The target was a UBP-type domain-containing protein from the Terrabacteria group.

Target sequence: MTVRTDPHLALVRPVTPRAPGCEECLATRSPWVHLRLCLTCGHVGCCDSSPNRHARRHAAADGHPIVASLEPGEDWRWCFVHEAFV

Starting minibinder, 91 residues: QKYEVYLNGDGQPEYFDEDFDFDYESLTKEKSEINMSVYIPKEDFEIMLKYIKEQAEKNGYEAEILYRAWPNPEDGTLIVNIKVIFKKLEQ

Modelled complex:
């Protein structure tokens, strides 16, 4: 896994997940595949392999491009703007 | 006690309590893990982990549990994402 310096890392804050699943999916009882934590505000969204891709939508809508995996055993971060691990 | 859990990203809650059973018949060599997401008090989470391991053993499996937990900012519960990996016990 290649990790890059990214200016969007300045947007990272100490956050905790706001929900135990994708927030938008929970509200509609829709499925997700994997969970992503917005490292700016704590939004929990579903990954790009999910039907709804809420993590990407949140990143674009709120200007919060940096997410972490919430999957146990994964410790990577991703930037949706640069499409890269950071 | 009774906790809403979200299994395998379903979005529809199920209930974890003393009668909860994993669907062991759904496990195959290609599908050996179940994901769970839950809000749960810390003391009850420790009991849940023990329950999972004990139930798996009764059903012929060893359960390896990976999890990540955070304190819920609104109260003293934990937000927990859990992966339970089932390995069939050797003869």
């Amino acid at each position: 896994m290649t990790v890059r310096t990214d200016p969007h890392l300045a947007l990272v804050r100490p956050v905790t997940p706001r929900a135990p699943g994708c927030e938008e999916c929970l509200a509609t009882r829709s499925p997700w595949v994997h969970l992503r934590l917005c490292l700016t505000c704590g939004h929990v969204g579903c990954c790009d392999s999910s039907p709804n891709r809420h993590a990407r939508r949140h990143a674009a809508a709120d200007g919060h491009p940096i997410v972490a995996s919430l999957e146990p055993g994964e410790d990577w971060r991703w930037c949706f703007v640069h499409e890269a691990f950071v | 006690q009774k906790y809403e859990v979200y299994l395998n990203g379903d979005g529809q809650p199920e209930y974890f309590d003393e009668d909860f059973d994993f669907d062991y018949e759904s496990l195959t060599k290609e599908k050996s893990e179940i994901n769970m997401s839950v809000y749960i008090p810390k003391e009850d989470f420790e009991i849940m982990l023990k329950y999972i391991k004990e139930q798996a053993e009764k059903n012929g499996y060893e359960a390896e549990i990976l999890y990540r937990a955070w304190p819920n900012p609104e109260d003293g519960t934990l937000i927990v994402n859990i992966k339970v990996i089932f390995k069939k016990l050797e003869q």

All structures and binding outcomes described here were predicted by computation, not measured.

The first mutant carried the replacement L66I in strand 4 of the binder, where the leucine only grazed target P72. Against the starting design, which served as the reference until a mutant surpassed it, predicted binding was equivalent. The isoleucine rested more fully against P72, but exchanging two similar aliphatic side chains seemed to matter little here, and L66 stayed.

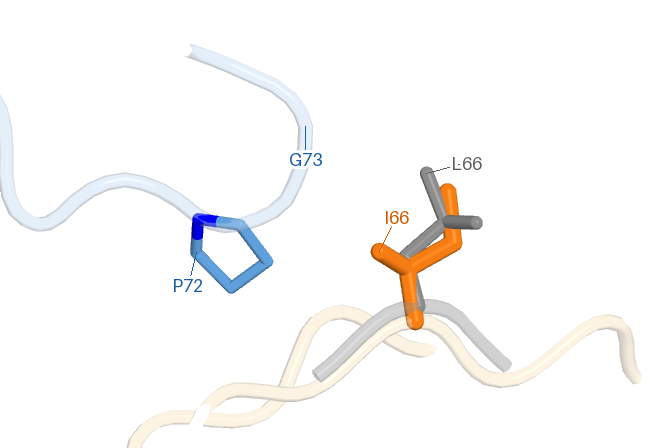
L66I beside target P72 and G73, with the old side chain in gray, the new one in orange and target residues in blue. In every panel, a dashed line is a polar contact in that particular model; some don't hold up in repeat predictions, and the text doesn't count them.

W70A+K83F altered two binder strands. W70, in strand 4, had lain against target T16, P17 and L70, and K83, in strand 5, against target P72. This mutant was predicted to engage the target less strongly than the reference did, and it could not be placed reliably. Losing the broad indole surface was a plausible cause, although the effect of K83F could not be separated from it.

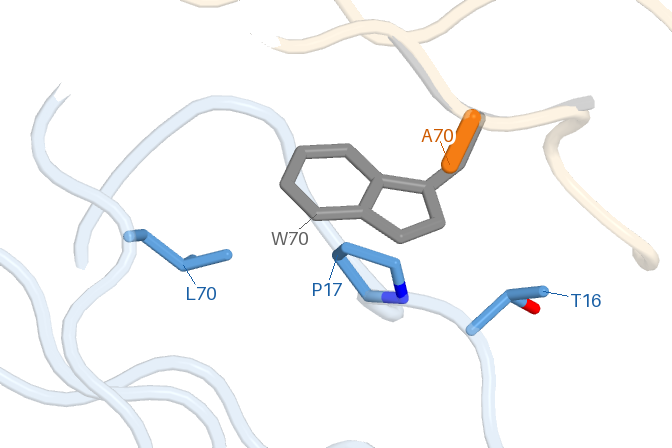
W70A overlaid on the reference pose, with target T16, P17 and L70.

In Y6A+Y67M, the first replacement removed a strand 1 tyrosine nestled against target P20, L26 and W32, and the second a strand 4 tyrosine that skimmed target P72. The computed change in binding was a large decrease. No dependable pose emerged. Y6 had the more extensive contacts, which made its loss the likelier explanation.

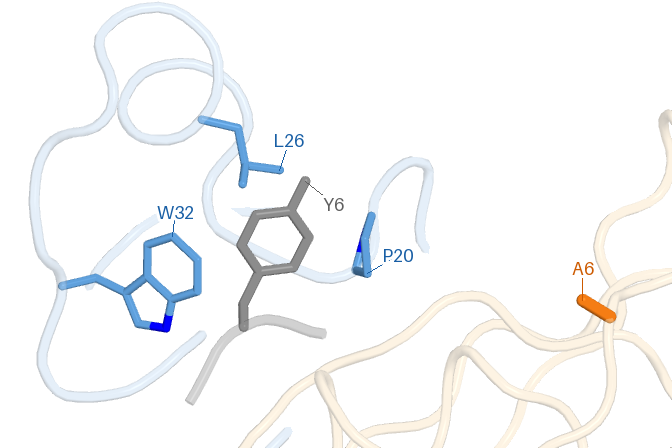
Y6A overlaid on the reference pose, with target P20, L26 and W32.

Q12W replaced a binder loop glutamine that lay along target R29 and hydrogen-bonded to it. With this replacement, the binder was expected to bind about as well as the reference. The tryptophan still leaned on R29 but made no hydrogen bond. Aromatic rings pair well with arginine, so one interaction may have paid for the other. Q12 was retained.

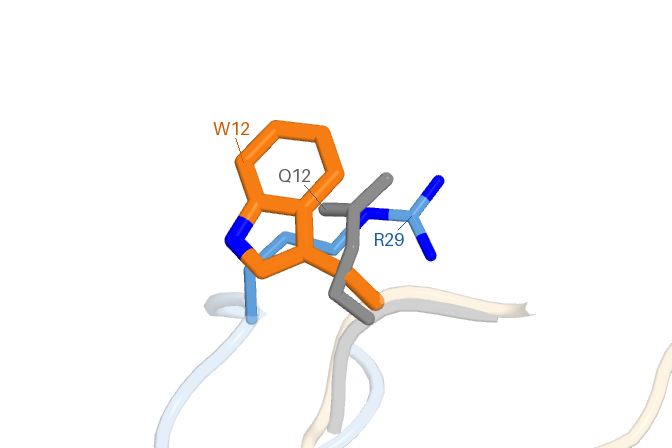
Q12W next to target R29.

Y6M changed only the binder tyrosine that met target P20, L26 and W32. On evaluation, this mutant was predicted to bind far more weakly than the reference, and its position on the target was uncertain. Hydrophobic character alone thus appeared insufficient: a flexible methionine probably could not substitute for a flat, rigid ring against proline and tryptophan.

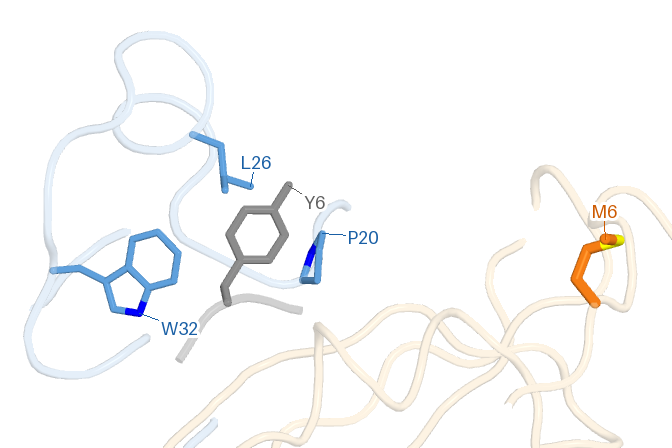
Y6M superimposed on the reference pose, among target P20, L26 and W32.

Y39F removed the hydroxyl from a strand 3 tyrosine that hydrogen-bonded to the backbone of target R18 and rested on target P20. The prediction showed essentially no change from the reference. The phenylalanine contacted target A19 and P20, while binder P73 picked up target T16. The added nonpolar contact may have offset the lost bond, and the replacement was not kept.

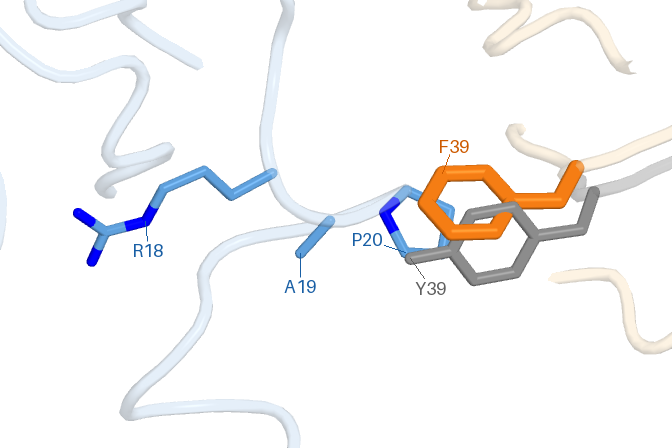
Y39F with target R18, A19 and P20.

G11A added a methyl group in a binder loop, where glycine had made only glancing contact with target L26, R29, S30 and W32. Compared with the reference, predicted binding was far stronger. The alanine settled against L26 and R29, although binder I79 lost its contact with target P20. The methyl probably filled a small gap, and it may also have steadied the loop, since alanine allows fewer backbone conformations than glycine. This mutant became the reference.

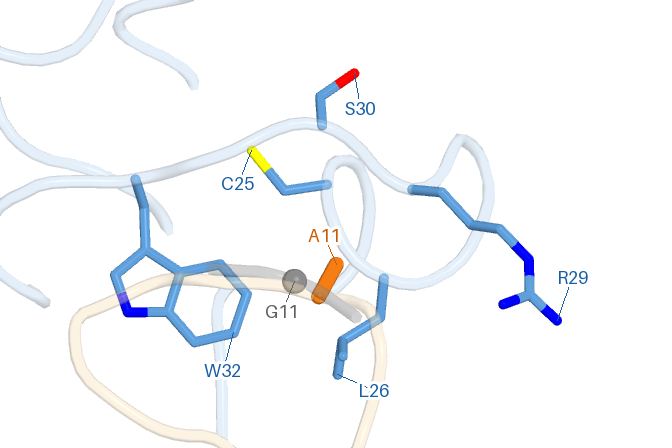
G11A among target C25, L26, R29, S30 and W32.

A11I enlarged that same side chain, which now sat against target L26 and R29. The modelled mutant engaged the target far less strongly than the reference did and had no trustworthy pose. Isoleucine is bulky and branches next to the backbone, so it probably overfilled a space suited to a methyl group.

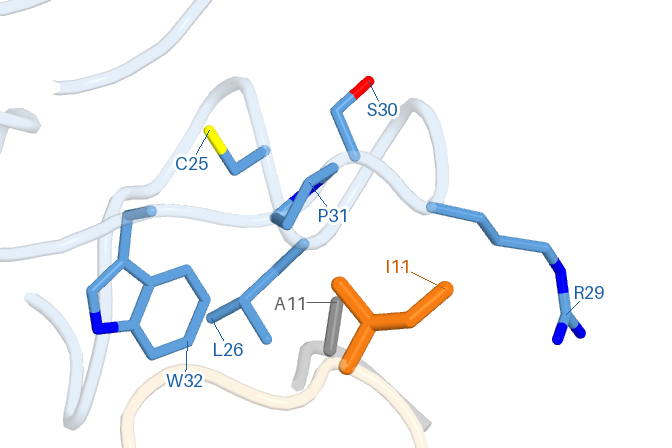
A11I near target C25, L26 and R29 through W32.

A11T+Q12M changed neighbors in the binder loop. In the reference, A11 pressed on target L26 and R29, while Q12 now only brushed R29. Computed binding showed a large decrease. The threonine touched target C25, L26, R29 and W32 and hydrogen-bonded to the R29 backbone, whereas the methionine found no lasting partner. Additional contacts were therefore no guarantee of a better design. The branched threonine may have strained the loop, but Q12M could also have contributed.

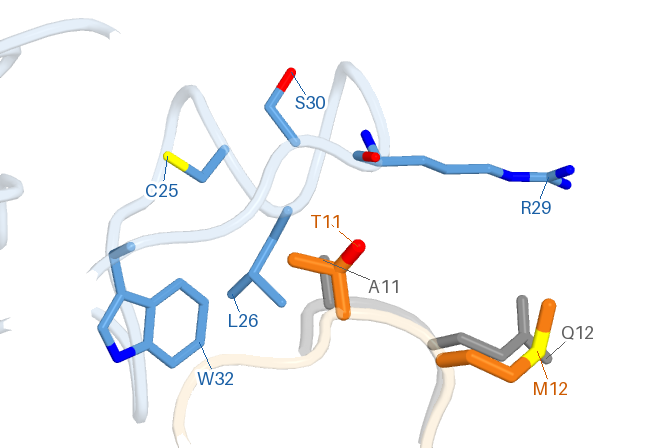
A11T+Q12M with target C25, L26, R29, S30 and W32.

Q12I altered just the glutamine, with its light touch on target R29. Given this replacement, the binder was expected to bind about equally well. The isoleucine lay against R29, much as tryptophan had. Binder position 12 seemed far more tolerant than position 11, and the reference stayed as it was.

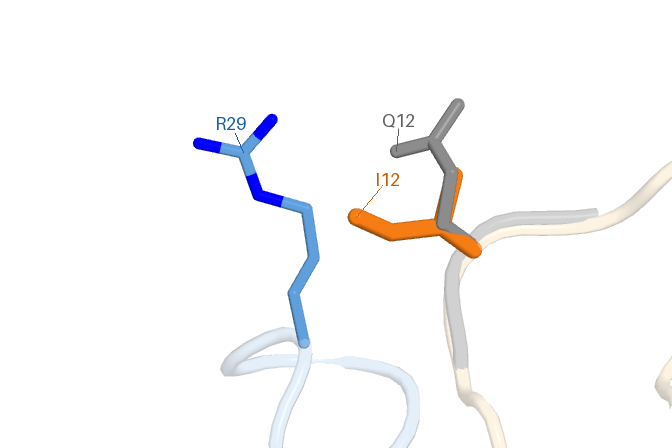
Q12I alongside target R29.

Y6V+S37W shrank one binder side chain and enlarged another. Y6 had covered target P20, L26 and W32, while S37, in strand 3, had touched P20 and hydrogen-bonded to its backbone. When evaluated, the pair gave far weaker predicted binding than the reference. The valine reached only W32. The new tryptophan spread over target P17, P20, L35 and L70 without the serine's hydrogen bond, and binder N81 gained a bond to the L70 backbone. These gains apparently could not make up for the missing tyrosine ring, the missing serine bond, or both.

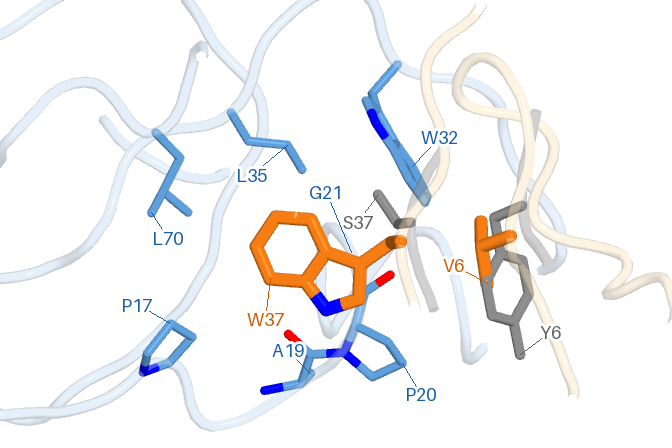
Y6V+S37W with target residues including P17, P20, W32, L35 and L70.

N8F+W70S replaced a binder loop asparagine at the fringe of target W32, together with the tryptophan lying across target T16, P17 and L70. The predicted result was a large step back from the reference. F8 remained at the fringe, and S70 kept only P17. Binder R68 lost its contact with target P72 and its hydrogen bond to the target S69 backbone, although it gained target L70, and binder I79 regained target P20. Both mutants lacking W70 had fared poorly, which suggested a need for its large ring, though neither isolated it.

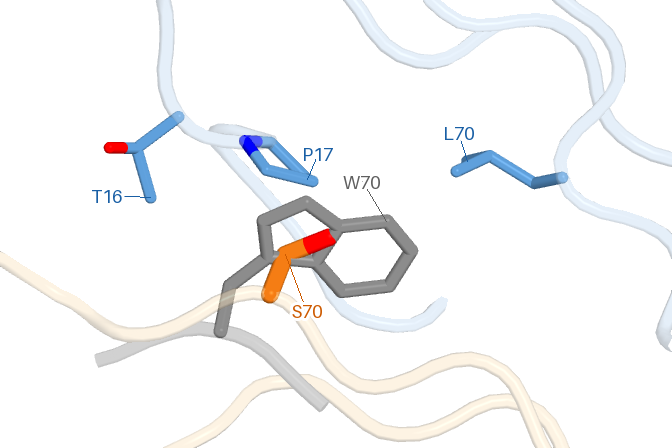
W70S facing target T16, P17 and L70.

Y6Q+L66H put polar residues in place of the binder tyrosine on target P20, L26 and W32 and the leucine that skirted target P72. Relative to the reference, modelled binding was far weaker, with no reliable placement. A role for L66H could not be excluded, but every mutant lacking the ring at position 6 had declined sharply, and glutamine seemed a poor match for that nonpolar patch.

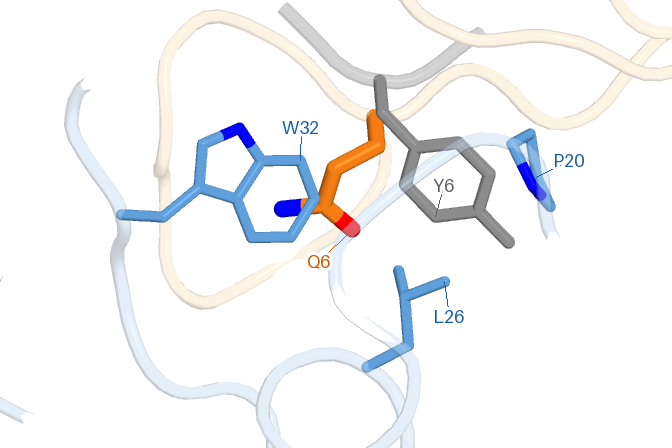
Y6Q overlaid on the reference pose, with target P20, L26 and W32.

I79F+I82Q changed two isoleucines in binder strand 5. I79 rested on target P17, and I82 scarcely reached target P72. This mutant was predicted to engage the target more strongly than the reference did. The phenylalanine spanned target P17, A19, P20 and L70, while Q82 remained marginal. Binder Y39 gained hydrogen bonds to the backbone of P17 and A19, and binder W70 reached target L37, although binder S37 and K83 no longer lay against P20 and P72, respectively. A ring filling out the proline-rich surface was the likelier reason, but neither replacement was tested alone. Both passed into the new reference.

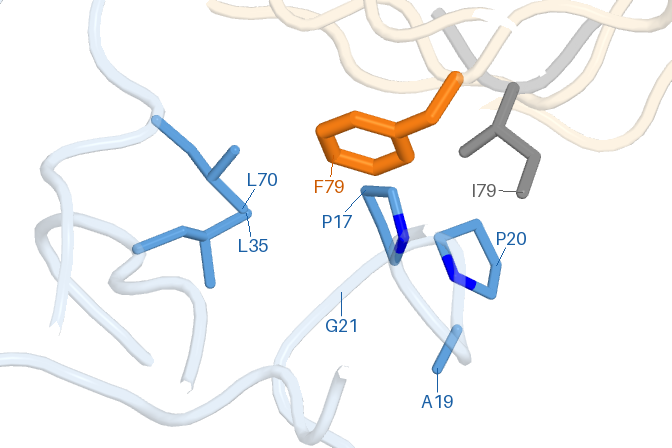
I79F among target P17, A19, P20, G21, L35 and L70.

A11Y placed an aromatic ring where the binder's alanine met target L26 and R29. The computed change in binding was a decrease. The tyrosine kept both contacts and added target S30. As with isoleucine and threonine, a side chain larger than alanine probably disturbed the close fit of the loop, and A11 was retained.

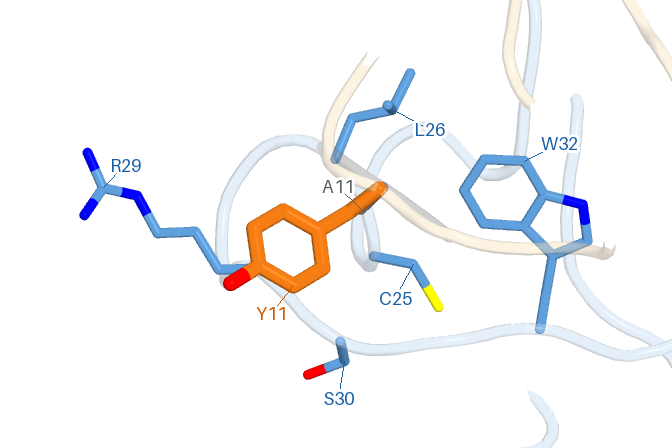
A11Y beside target C25, L26, R29, S30 and W32.

Y67I replaced the strand 4 tyrosine that lightly touched target P72. With this replacement, the binder was expected to bind better than the reference. The isoleucine itself only grazed target P72 and G73, so its own contacts did not explain the gain. Elsewhere, binder W70 reached target L39 and binder K83 returned to P72. Isoleucine favors strand conformations and may have helped position these residues. The replacement was kept.

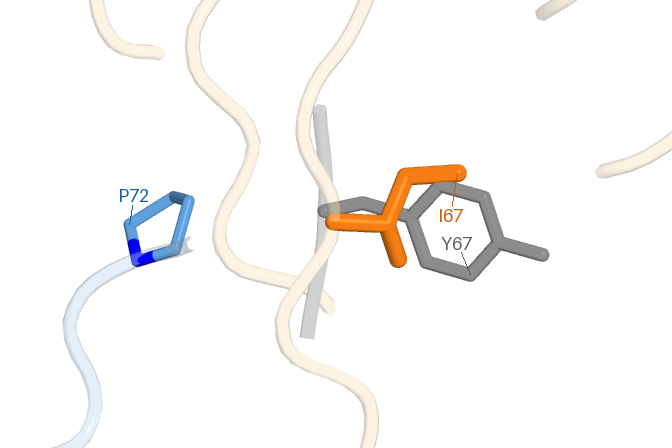
Y67I near target P72.

The best design overall was G11A+Y67I+I79F+I82Q, which had a confidently modelled interface and was predicted to bind far better than the starting design.

Final sequence: QKYEVYLNGDAQPEYFDEDFDFDYESLTKEKSEINMSVYIPKEDFEIMLKYIKEQAEKNGYEAEILIRAWPNPEDGTLFVNQKVIFKKLEQ

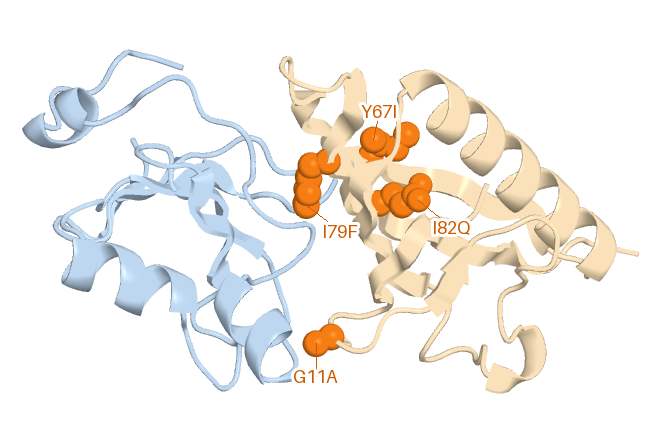
The whole final complex, with the target in pale blue, the binder in pale orange and side chains that differ from the start as orange spheres.

Taken together, the predictions favored a binder that laid aromatic rings on the target's proline- and leucine-rich surfaces. The clearest case was binder Y6 on target P20, L26 and W32. Support for binder W70, on target P17, L37, L39 and L70, and for binder F79, on target P17, P20 and L70, came only from paired replacements. At binder position 11, the predictions favored alanine, small enough to tuck against target L26 and R29, and at position 67 they preferred isoleucine to tyrosine, perhaps for indirect reasons.

Hydrogen bonds to the target's backbone surrounded these contacts in the best design: binder G9 bonded to target W32, S37 to P20, Y39 to P17 and A19, R68 to S69 and E74, W70 to V15, and N81 to L70. Their individual worth was mostly untested, and the Y39 hydroxyl appeared dispensable in the starting design. Binder positions 12 and 66 tolerated the single replacements tried, without benefit. The predictions argued against removing the ring at position 6, against glycine or the larger side chains tried at position 11 and, less certainly, against trimming W70 to a small residue.